# Reading a Nanobody Interface on an SMI1/KNR4 Family Protein

The target is an SMI1/KNR4 family protein from Erysipelotrichaceae, and the binder is a nanobody. The site poses a mixed chemical problem: greasy and aromatic side chains sit beside acidic ones, next to a loop rich in glycine. A binder has to bury the first, satisfy the second and fit closely against the third.

Every structure and every verdict here is computed from modelled interfaces, not measured at the bench.

Target sequence: MIEHFDTIYTRNKGATNDDFKNLYAWLRGQNFPSQVVPEDYKTLISESNGGIFLYGEREYQFLALEEVIEYYDLYHFSEFMPFAYPFAMDGCGNFYIFNMRYDDASVYAVCAGDMGWEEDECYFVANSFKECLSQPKHWDE

Starting nanobody sequence: EVQLVESGGGLVQTGDSLRLSCAASGSISSDFSAAWFRQAPGKQRELVARVTIIGKPSYADFAKVRFTISRDTAKQTVYLQMSSLRPEDTAVYYCAVQYRPRAYWGQGTQVTVSS

The two are predicted to dock like this:
């Protein structure tokens, strides 16, 4: 997975099985309608638990699993954008998120300071994590 | 906590130049990504320019020739140099600064371009 990116600016130790157990317990505790993260995302996080990677014009500041949990609370996702799983930030003040209201794990982008599921509050990026990572242009272009 | 303060906005005429500044009031990482966005009344917020963590800039099509983004990592400041301003550039301009994995947004600075 890591070999996909043009630049690895920051790499971390890979997530452990205990880290994933904590994530799944948290998903259950928050009553996420989907309880499954994409397999290719799990592979990447197992190679590096968060980090800063670039592909084309895209910057991915991936959240570590513990940061997903922390930032879901810190940014009030449960209030403003329930069941958006924030997996990365884009370097421009936005989150990349999985839409975990459904088992499709589609990818959206949302402004960290103005989040919501309404049509004008978030932007569709891709149907999957794999598709998201394959796109070289910034998602807002 | 870190706060971003935009400055340099104002009322100008078509063809004028302006330089917007965005300074962090607290300590952030020496390495950060940054962007400028704008929002006109009744319109969606749109990206103007961004600079990646490695310092590489990119621009929206409307800004590509007329605007330049830069950053001073030592001063924790982001700049947007705007030239050949047009009435359609009238908007509130917001800066965003991001370092692993925190994001900060300014309150915005008004730019008004009269004909």
């Amino acid at each position: 997975m890591i070999e996909h990116f043009d630049t690895i600016y920051t790499r971390n130790k890979g997530a452990t099985n205990d880290d994933f157990k904590n994530l799944y317990a948290w998903l259950r505790g928050q009553n996420f309608p989907s309880q499954v993260v994409p397999e290719d995302y799990k592979t990447l996080i197992s190679e590096s638990n968060g980090g800063i990677f670039l592909y084309g014009e895209r910057e991915y500041q991936f959240l570590a699993l513990e940061e997903v949990i922390e930032y879901y609370d810190l940014y009030h996702f449960s209030e403003f954008m329930p069941f958006a799983y924030p997996f990365a930030m884009d370097g421009c003040g936005n989150f990349y998120i999985f839409n975990m209201r459904y088992d499709d794990a589609s990818v959206y982008a949302v402004c960290a300071g103005d989040m919501g599921w309404e049509e004008d509050e978030c932007y569709f990026v891709a149907n999957s994590f794999k598709e998201c990572l394959s796109q070289p242009k910034h998602w807002d272009e | 906590e870190v706060q971003l303060v935009e400055s340099g906005g104002g009322l100008v005429q078509t063809g004028d130049s302006l330089r917007l500044s965005c300074a962090a009031s607290g300590s952030i990482s020496s390495d950060f990504s940054a962007a400028w966005f704008r929002q006109a009344p009744g319109k969606q917020r749109e990206l103007v320019a961004r600079v990646t963590i490695i310092g590489k800039p990119s621009y929206a099509d409307f800004a590509k020739v007329r605007f330049t983004i830069s950053r001073d990592t030592a001063k924790q400041t982001v700049y947007l140099q705007m030239s050949s301003l047009r009435p359609e550039d009238t908007a509130v301009y917001y800066c965003a600064v991001q370092y692993r994995p925190r994001a900060y947004w300014g309150q915005g600075t008004q730019v008004t371009v009269s004909s």

Both chains are numbered sequentially, so the nanobody numbers follow no antibody scheme. On the target, Tyr9, Ile52 and Leu54 offer a greasy strand surface, Glu57 and Glu59 add negative charge, and Gly91, Cys92 and Gly93 form the tight loop. The starting nanobody meets them with all three CDRs and a few framework residues.

## CDR2 across the target's strands

What's Ser58→Phe likely to do to binding? Ser58 lies late in the binder's CDR2 and makes no steady contact with the target.

Likely enhance it, by the prediction, so Phe58 is carried forward. The new ring packs on the target's Glu57. Nearby, the binder's Arg50 shifts: it gives up its salt bridge with Glu59 and, in the new model, hydrogen-bonds to the backbone of Glu57 and packs on His138. The likely gain is that a large side chain covers surface that serine left open.

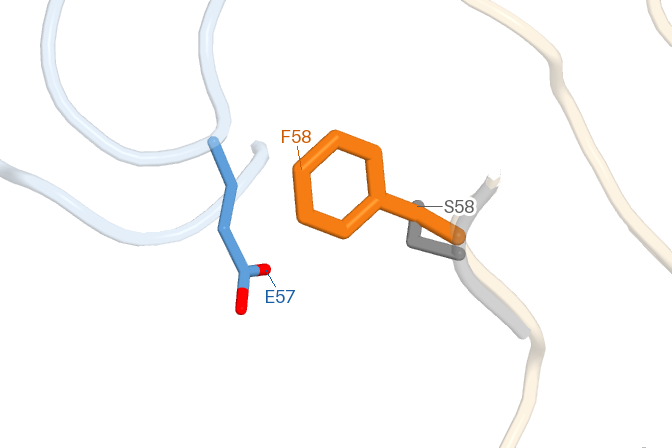
Close-up of Ser58→Phe, with the old side chain gray, the new one orange and the target's Glu57 blue. Each close-up shows one of several predicted models, with close polar atoms joined by dashes; the text goes by what most predictions agree on, which may be fewer bonds.

Does Ile53→Leu improve binding to the target? In the best design so far, Ile53 of CDR2 packs on the target's Tyr9 and Glu59, and its backbone hydrogen-bonds to Glu59.

No, it is predicted to make binding far worse, and isoleucine stays. Leu53 keeps those contacts and even adds Ile52, so the contact pattern doesn't explain the drop. Leucine is the same size but branches at a different point, which suggests that shape matters here.

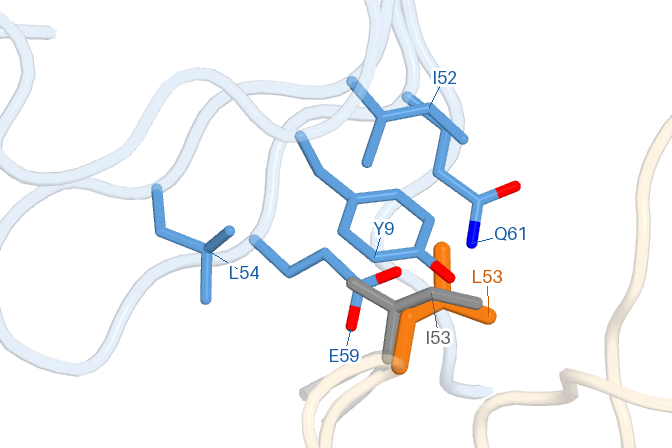
Close-up of Ile53→Leu, with the target's Tyr9, Ile52, Leu54, Glu59 and Gln61.

## The CDR1 contact and the rim of CDR3

I'm planning to introduce Ser33→His. What happens to binding? Ser33 in CDR1 is small and well used: it hydrogen-bonds to the target's Glu59 and rests against Gly91.

Predicted binding decreases, by a large margin, and serine is kept. The model finds no reliable placement for the histidine design, so there are no new contacts to interpret. The bulkier ring may simply not fit where serine did.

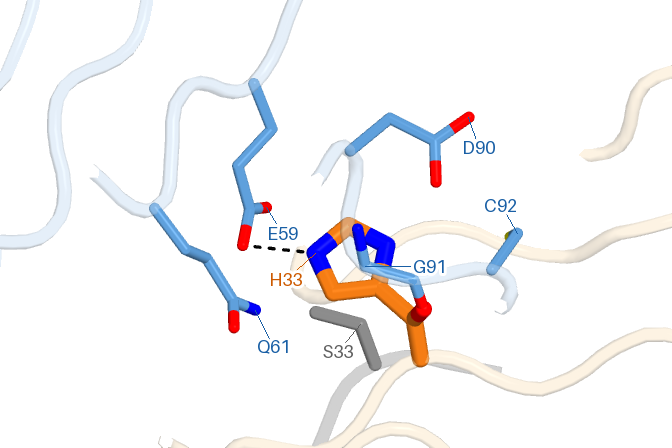
Close-up of Ser33→His, with the target's Glu59, Gln61, Asp90, Gly91 and Cys92.

Is Arg102→Phe an upgrade? Arg102 sits in CDR3 at the edge of the interface, with only light contact to the target's Tyr71 and Tyr75.

No, the prediction makes it more of a sidegrade, and the best design so far keeps its arginine. Phe102 is just as loosely engaged, now near Tyr71 and Met89. With so little contact before or after, a small effect is unsurprising.

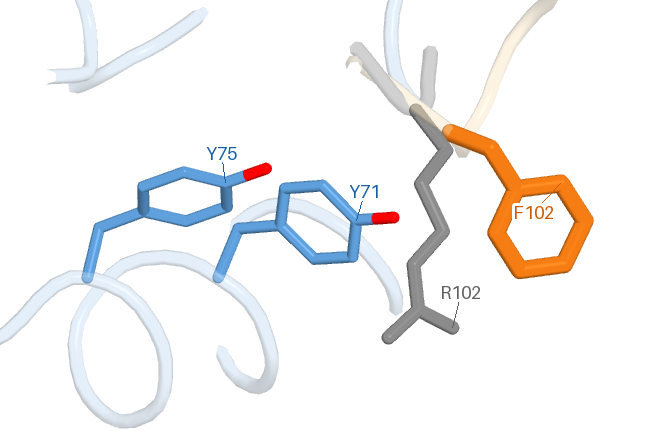
Close-up of Arg102→Phe, with the target's Tyr71 and Tyr75.

## The CDR2 tip and the glycine loop

What's Ile53→Met likely to do to binding? This is the same isoleucine as before, packed on the target's Tyr9 and Glu59 with a backbone hydrogen bond to Glu59.

Likely diminish it, and strongly, according to the prediction; Ile53 stays. Met53 packs on Tyr9 and Ile52 and keeps the backbone hydrogen bond, but no longer packs on Glu59. Like leucine, methionine lacks isoleucine's branch next to the backbone, so both results fit a preference for that compact, branched shape.

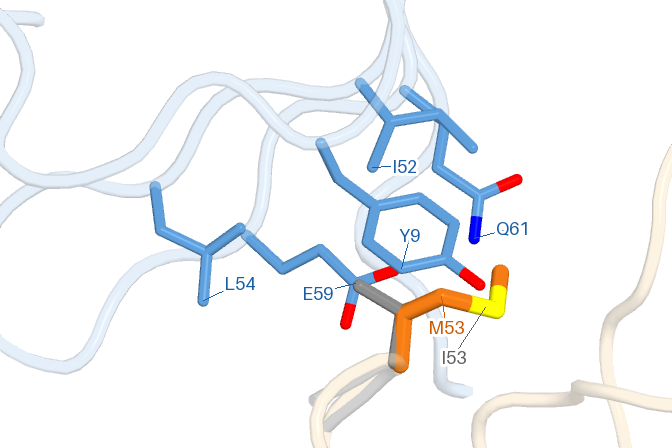
Close-up of Ile53→Met, with the target's Tyr9, Ile52, Leu54, Glu59 and Gln61.

Does Gln98→Phe improve binding to the target? Gln98 in CDR3 is a hub. Its side chain hydrogen-bonds to the target's Gln61 and to the backbone of Gly91, Cys92 and Gly93, and it packs on Gln61, Met89 and Gly91.

No, it is predicted to make binding far worse, so glutamine remains. Phe98 still packs along Gly91, Cys92 and Gly93, but the hydrogen bonds are gone. The probable reason is that phenylalanine's side chain has no polar group to replace them.

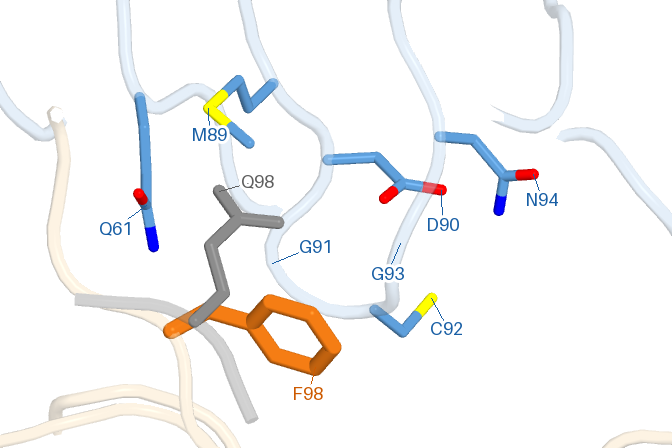
Close-up of Gln98→Phe, with the target's Gln61, Met89, Asp90, Gly91, Cys92, Gly93 and Asn94.

## CDR1 and Arg50 at the centre

I'm planning to introduce Ala34→Thr. What happens to binding? Ala34 is a CDR1 residue that only grazes the target's Gly91.

Predicted binding decreases, and alanine is retained. Thr34 grazes Gly91 in the same way, so the direct contacts don't account for the loss. The added bulk may be unwelcome where alanine sits.

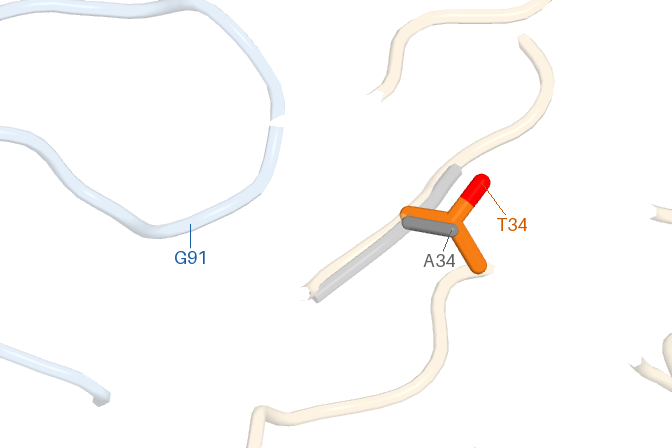
Close-up of Ala34→Thr, with the target's Gly91.

Is Arg50→Pro an upgrade? Arg50 starts CDR2. In the best design so far, its side chain hydrogen-bonds to the backbone of the target's Glu57 and packs on His138.

No, it is a predicted downgrade, and a large one; Arg50 stays. The proline design has no dependable modelled pose. Proline offers neither the positive charge nor the hydrogen-bonding side chain of arginine, a likely handicap beside so many acidic target residues.

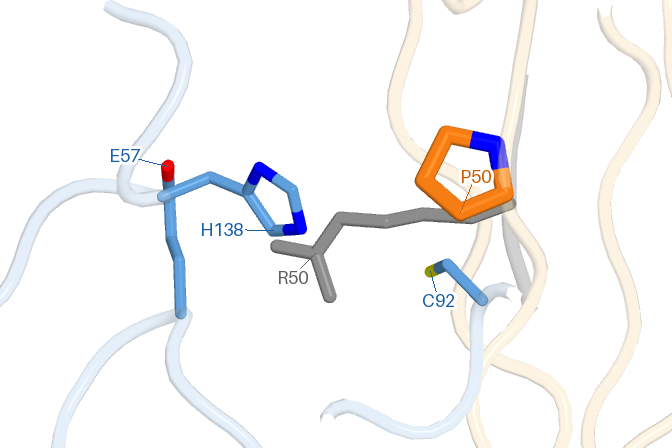
Close-up of Arg50→Pro, with the target's Glu57, Cys92 and His138.

What's Ala34→Leu likely to do to binding? The position is again the small CDR1 alanine that lightly meets the target's Gly91.

Likely diminish it, with a large predicted drop, so the alanine is kept. Leu34 touches Gly91 no more firmly, while the binder's Phe37 loses its packing on Cys92 and Gln98 loses its packing on Gln61. Threonine was worse here and the larger leucine far worse, which fits a position with little room for bulk.

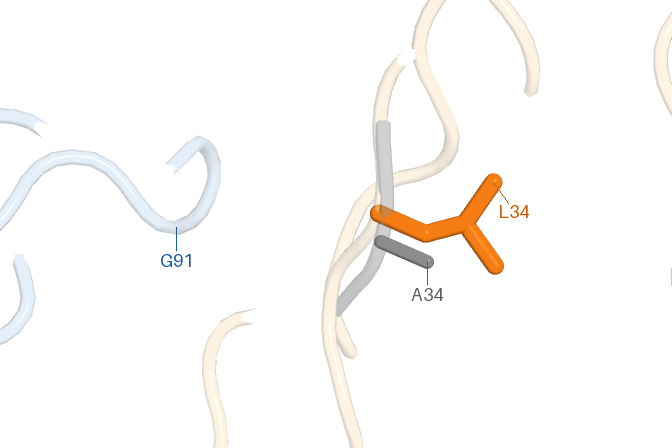
Close-up of Ala34→Leu, with the target's Gly91.

Does Ser33→Gln improve binding to the target? Ser33 still holds its hydrogen bond to the target's Glu59 and its packing on Gly91.

No, it is predicted to make binding far worse, and Ser33 remains. Once more the model gives no trustworthy pose. Glutamine can hydrogen-bond, so polarity alone doesn't seem to be enough; like histidine, it is much larger than serine, and size is the likelier problem.

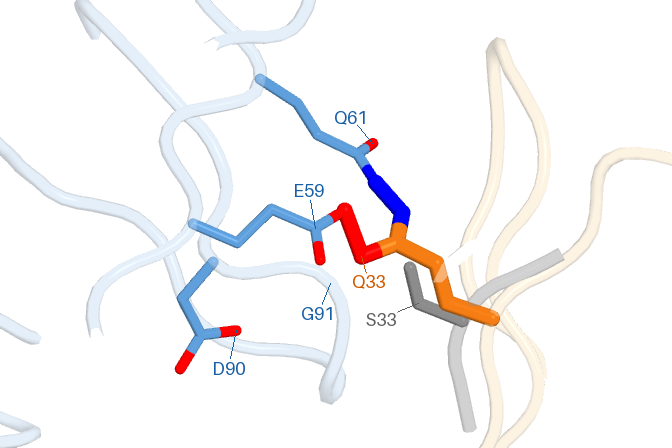
Close-up of Ser33→Gln, with the target's Glu59, Gln61, Asp90 and Gly91.

I'm planning to introduce Arg50→Phe. What happens to binding? Arg50 has the same role as before, bonded to the backbone of the target's Glu57 and packed on His138.

Predicted binding decreases, again by a lot, and arginine is kept. The phenylalanine design also lacks a reliable pose. Phenylalanine has bulk, but like proline it brings no charge and no hydrogen-bonding side chain, so those features of arginine look like the important ones.

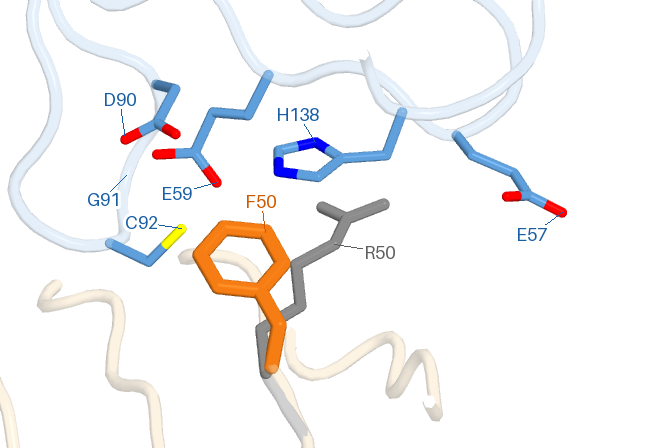
Close-up of Arg50→Phe, with the variant laid onto the earlier design's pose and the target's Glu57, Glu59, Asp90, Gly91, Cys92 and His138.

## CDR3 and the neighbouring CDR2 strand

Is Ala103→Pro an upgrade? Ala103, late in CDR3, has faint contact with the target's Tyr75, Met89 and Gly93.

No, it is a predicted downgrade, and alanine stays. Pro103 actually packs more firmly on Met89 and Gly93, so the contacts don't explain the result. Proline stiffens the backbone, which may cost the loop a shape it needs.

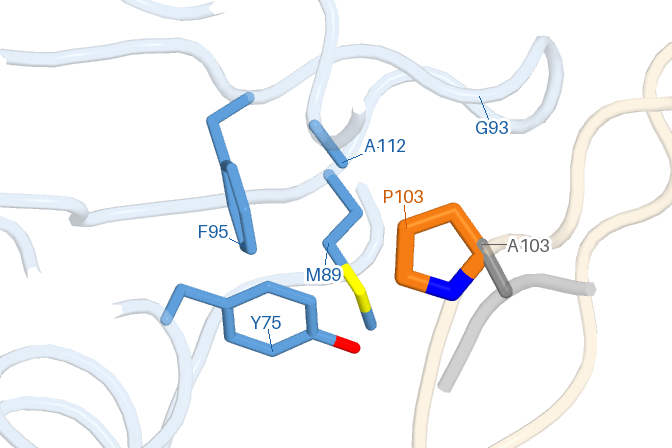
Close-up of Ala103→Pro, with the target's Tyr75, Met89, Gly93, Phe95 and Ala112.

What's Thr52→Leu likely to do to binding? Thr52 in CDR2 packs on the target's Leu54.

Likely diminish it, by the prediction, so threonine is retained. Leu52 makes only loose contact with Leu54, Glu57 and Glu59. A greasier side chain might have been expected to suit Leu54, but it also lies near two acidic residues that it cannot satisfy, a possible reason for the loss.

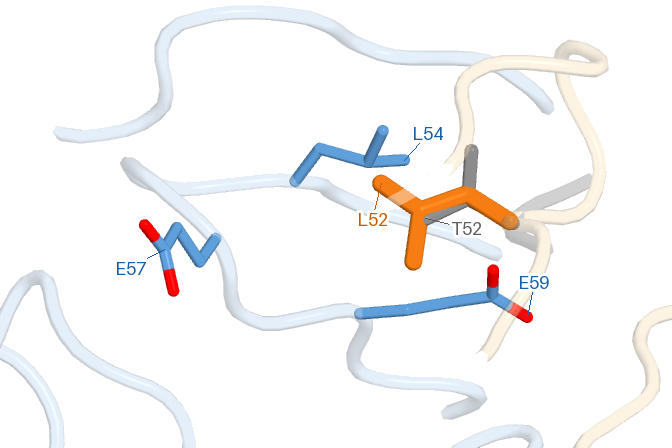
Close-up of Thr52→Leu, with the target's Leu54, Glu57 and Glu59.

Does Arg102→Tyr improve binding to the target? Arg102 remains at the rim, lightly touching the target's Tyr71 and Tyr75.

No, it is predicted to make binding worse, and arginine is kept. Tyr102 touches Tyr71, Tyr75 and Met89, all weakly. Phenylalanine was roughly neutral at this position, so losing arginine's charge is not a sufficient explanation, and the contacts don't supply a better one.

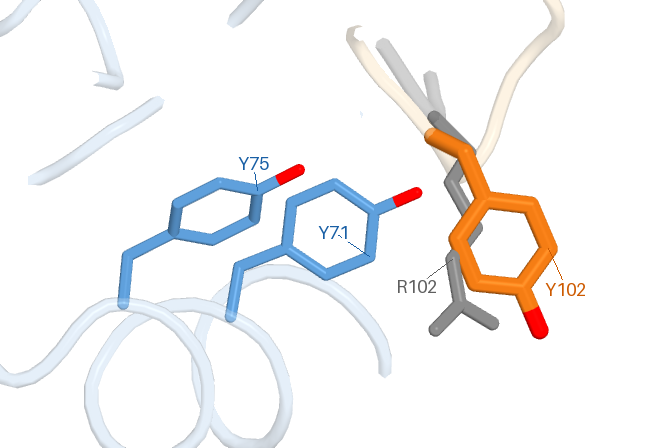
Close-up of Arg102→Tyr, with the target's Tyr71 and Tyr75.

I'm planning to introduce Pro101→Leu. What happens to binding? Pro101 is in the middle of CDR3 and packs on the target's Tyr71.

Predicted binding increases, and Leu101 joins Phe58 in the best design so far. Leu101 packs on Gln61, Leu63, Tyr71 and Met89, and its backbone hydrogen-bonds to Tyr71. The likely benefit is a flexible, greasy side chain reaching a largely greasy patch.

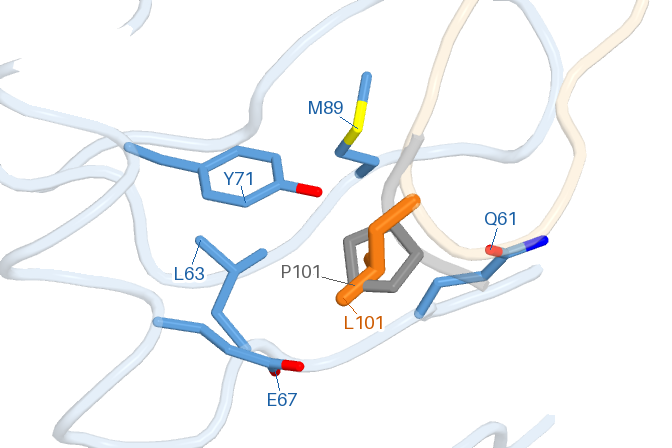
Close-up of Pro101→Leu, with the target's Gln61, Leu63, Glu67, Tyr71 and Met89.

## The assembled interface

The overall best design carries Ser58→Phe and Pro101→Leu, and is predicted to bind far better than the starting nanobody.

Final nanobody sequence: EVQLVESGGGLVQTGDSLRLSCAASGSISSDFSAAWFRQAPGKQRELVARVTIIGKPFYADFAKVRFTISRDTAKQTVYLQMSSLRPEDTAVYYCAVQYRLRAYWGQGTQVTVSS

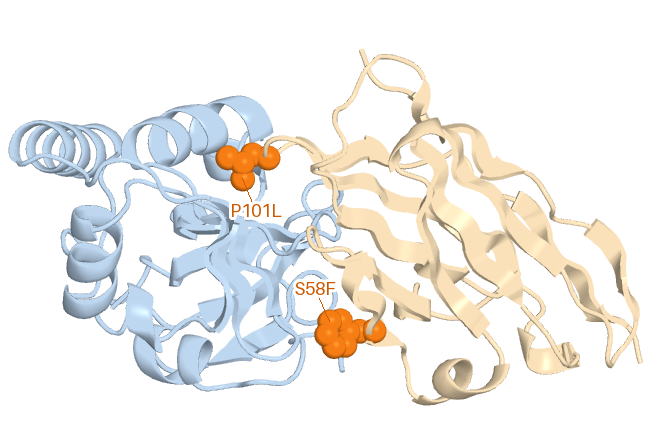
The whole final complex, with the target pale blue, the binder pale orange and the side chains that differ from the start shown as orange spheres.

## What this target wants from a binder

The predictions favor a polar core with greasy cover around it. At the core, keep Arg50 for its charge and hydrogen bonding near the target's acids, and Gln98 for its hydrogen bonds to Gln61 and the glycine loop; the uncharged or nonpolar replacements tried there all fare far worse.

Around that core, fit seems to decide. Position 33 favors small, polar serine, and position 34 favors alanine over anything bulkier that was tried. Position 53 favors isoleucine over leucine or methionine, even when most contacts survive.

For added cover, the predictions favor a large aromatic at position 58, over Glu57, and leucine at position 101, against Leu63, Tyr71 and Met89. Avoid assuming that more grease always helps: leucine at position 52 is predicted to be worse than threonine. Aromatics at position 102 bring no gain, and proline at position 103 is disfavored despite firmer packing.

Asp31, Ala35, Ile54 and Trp105 also touch the target in the final model, but no substitution tests them, so their importance remains open.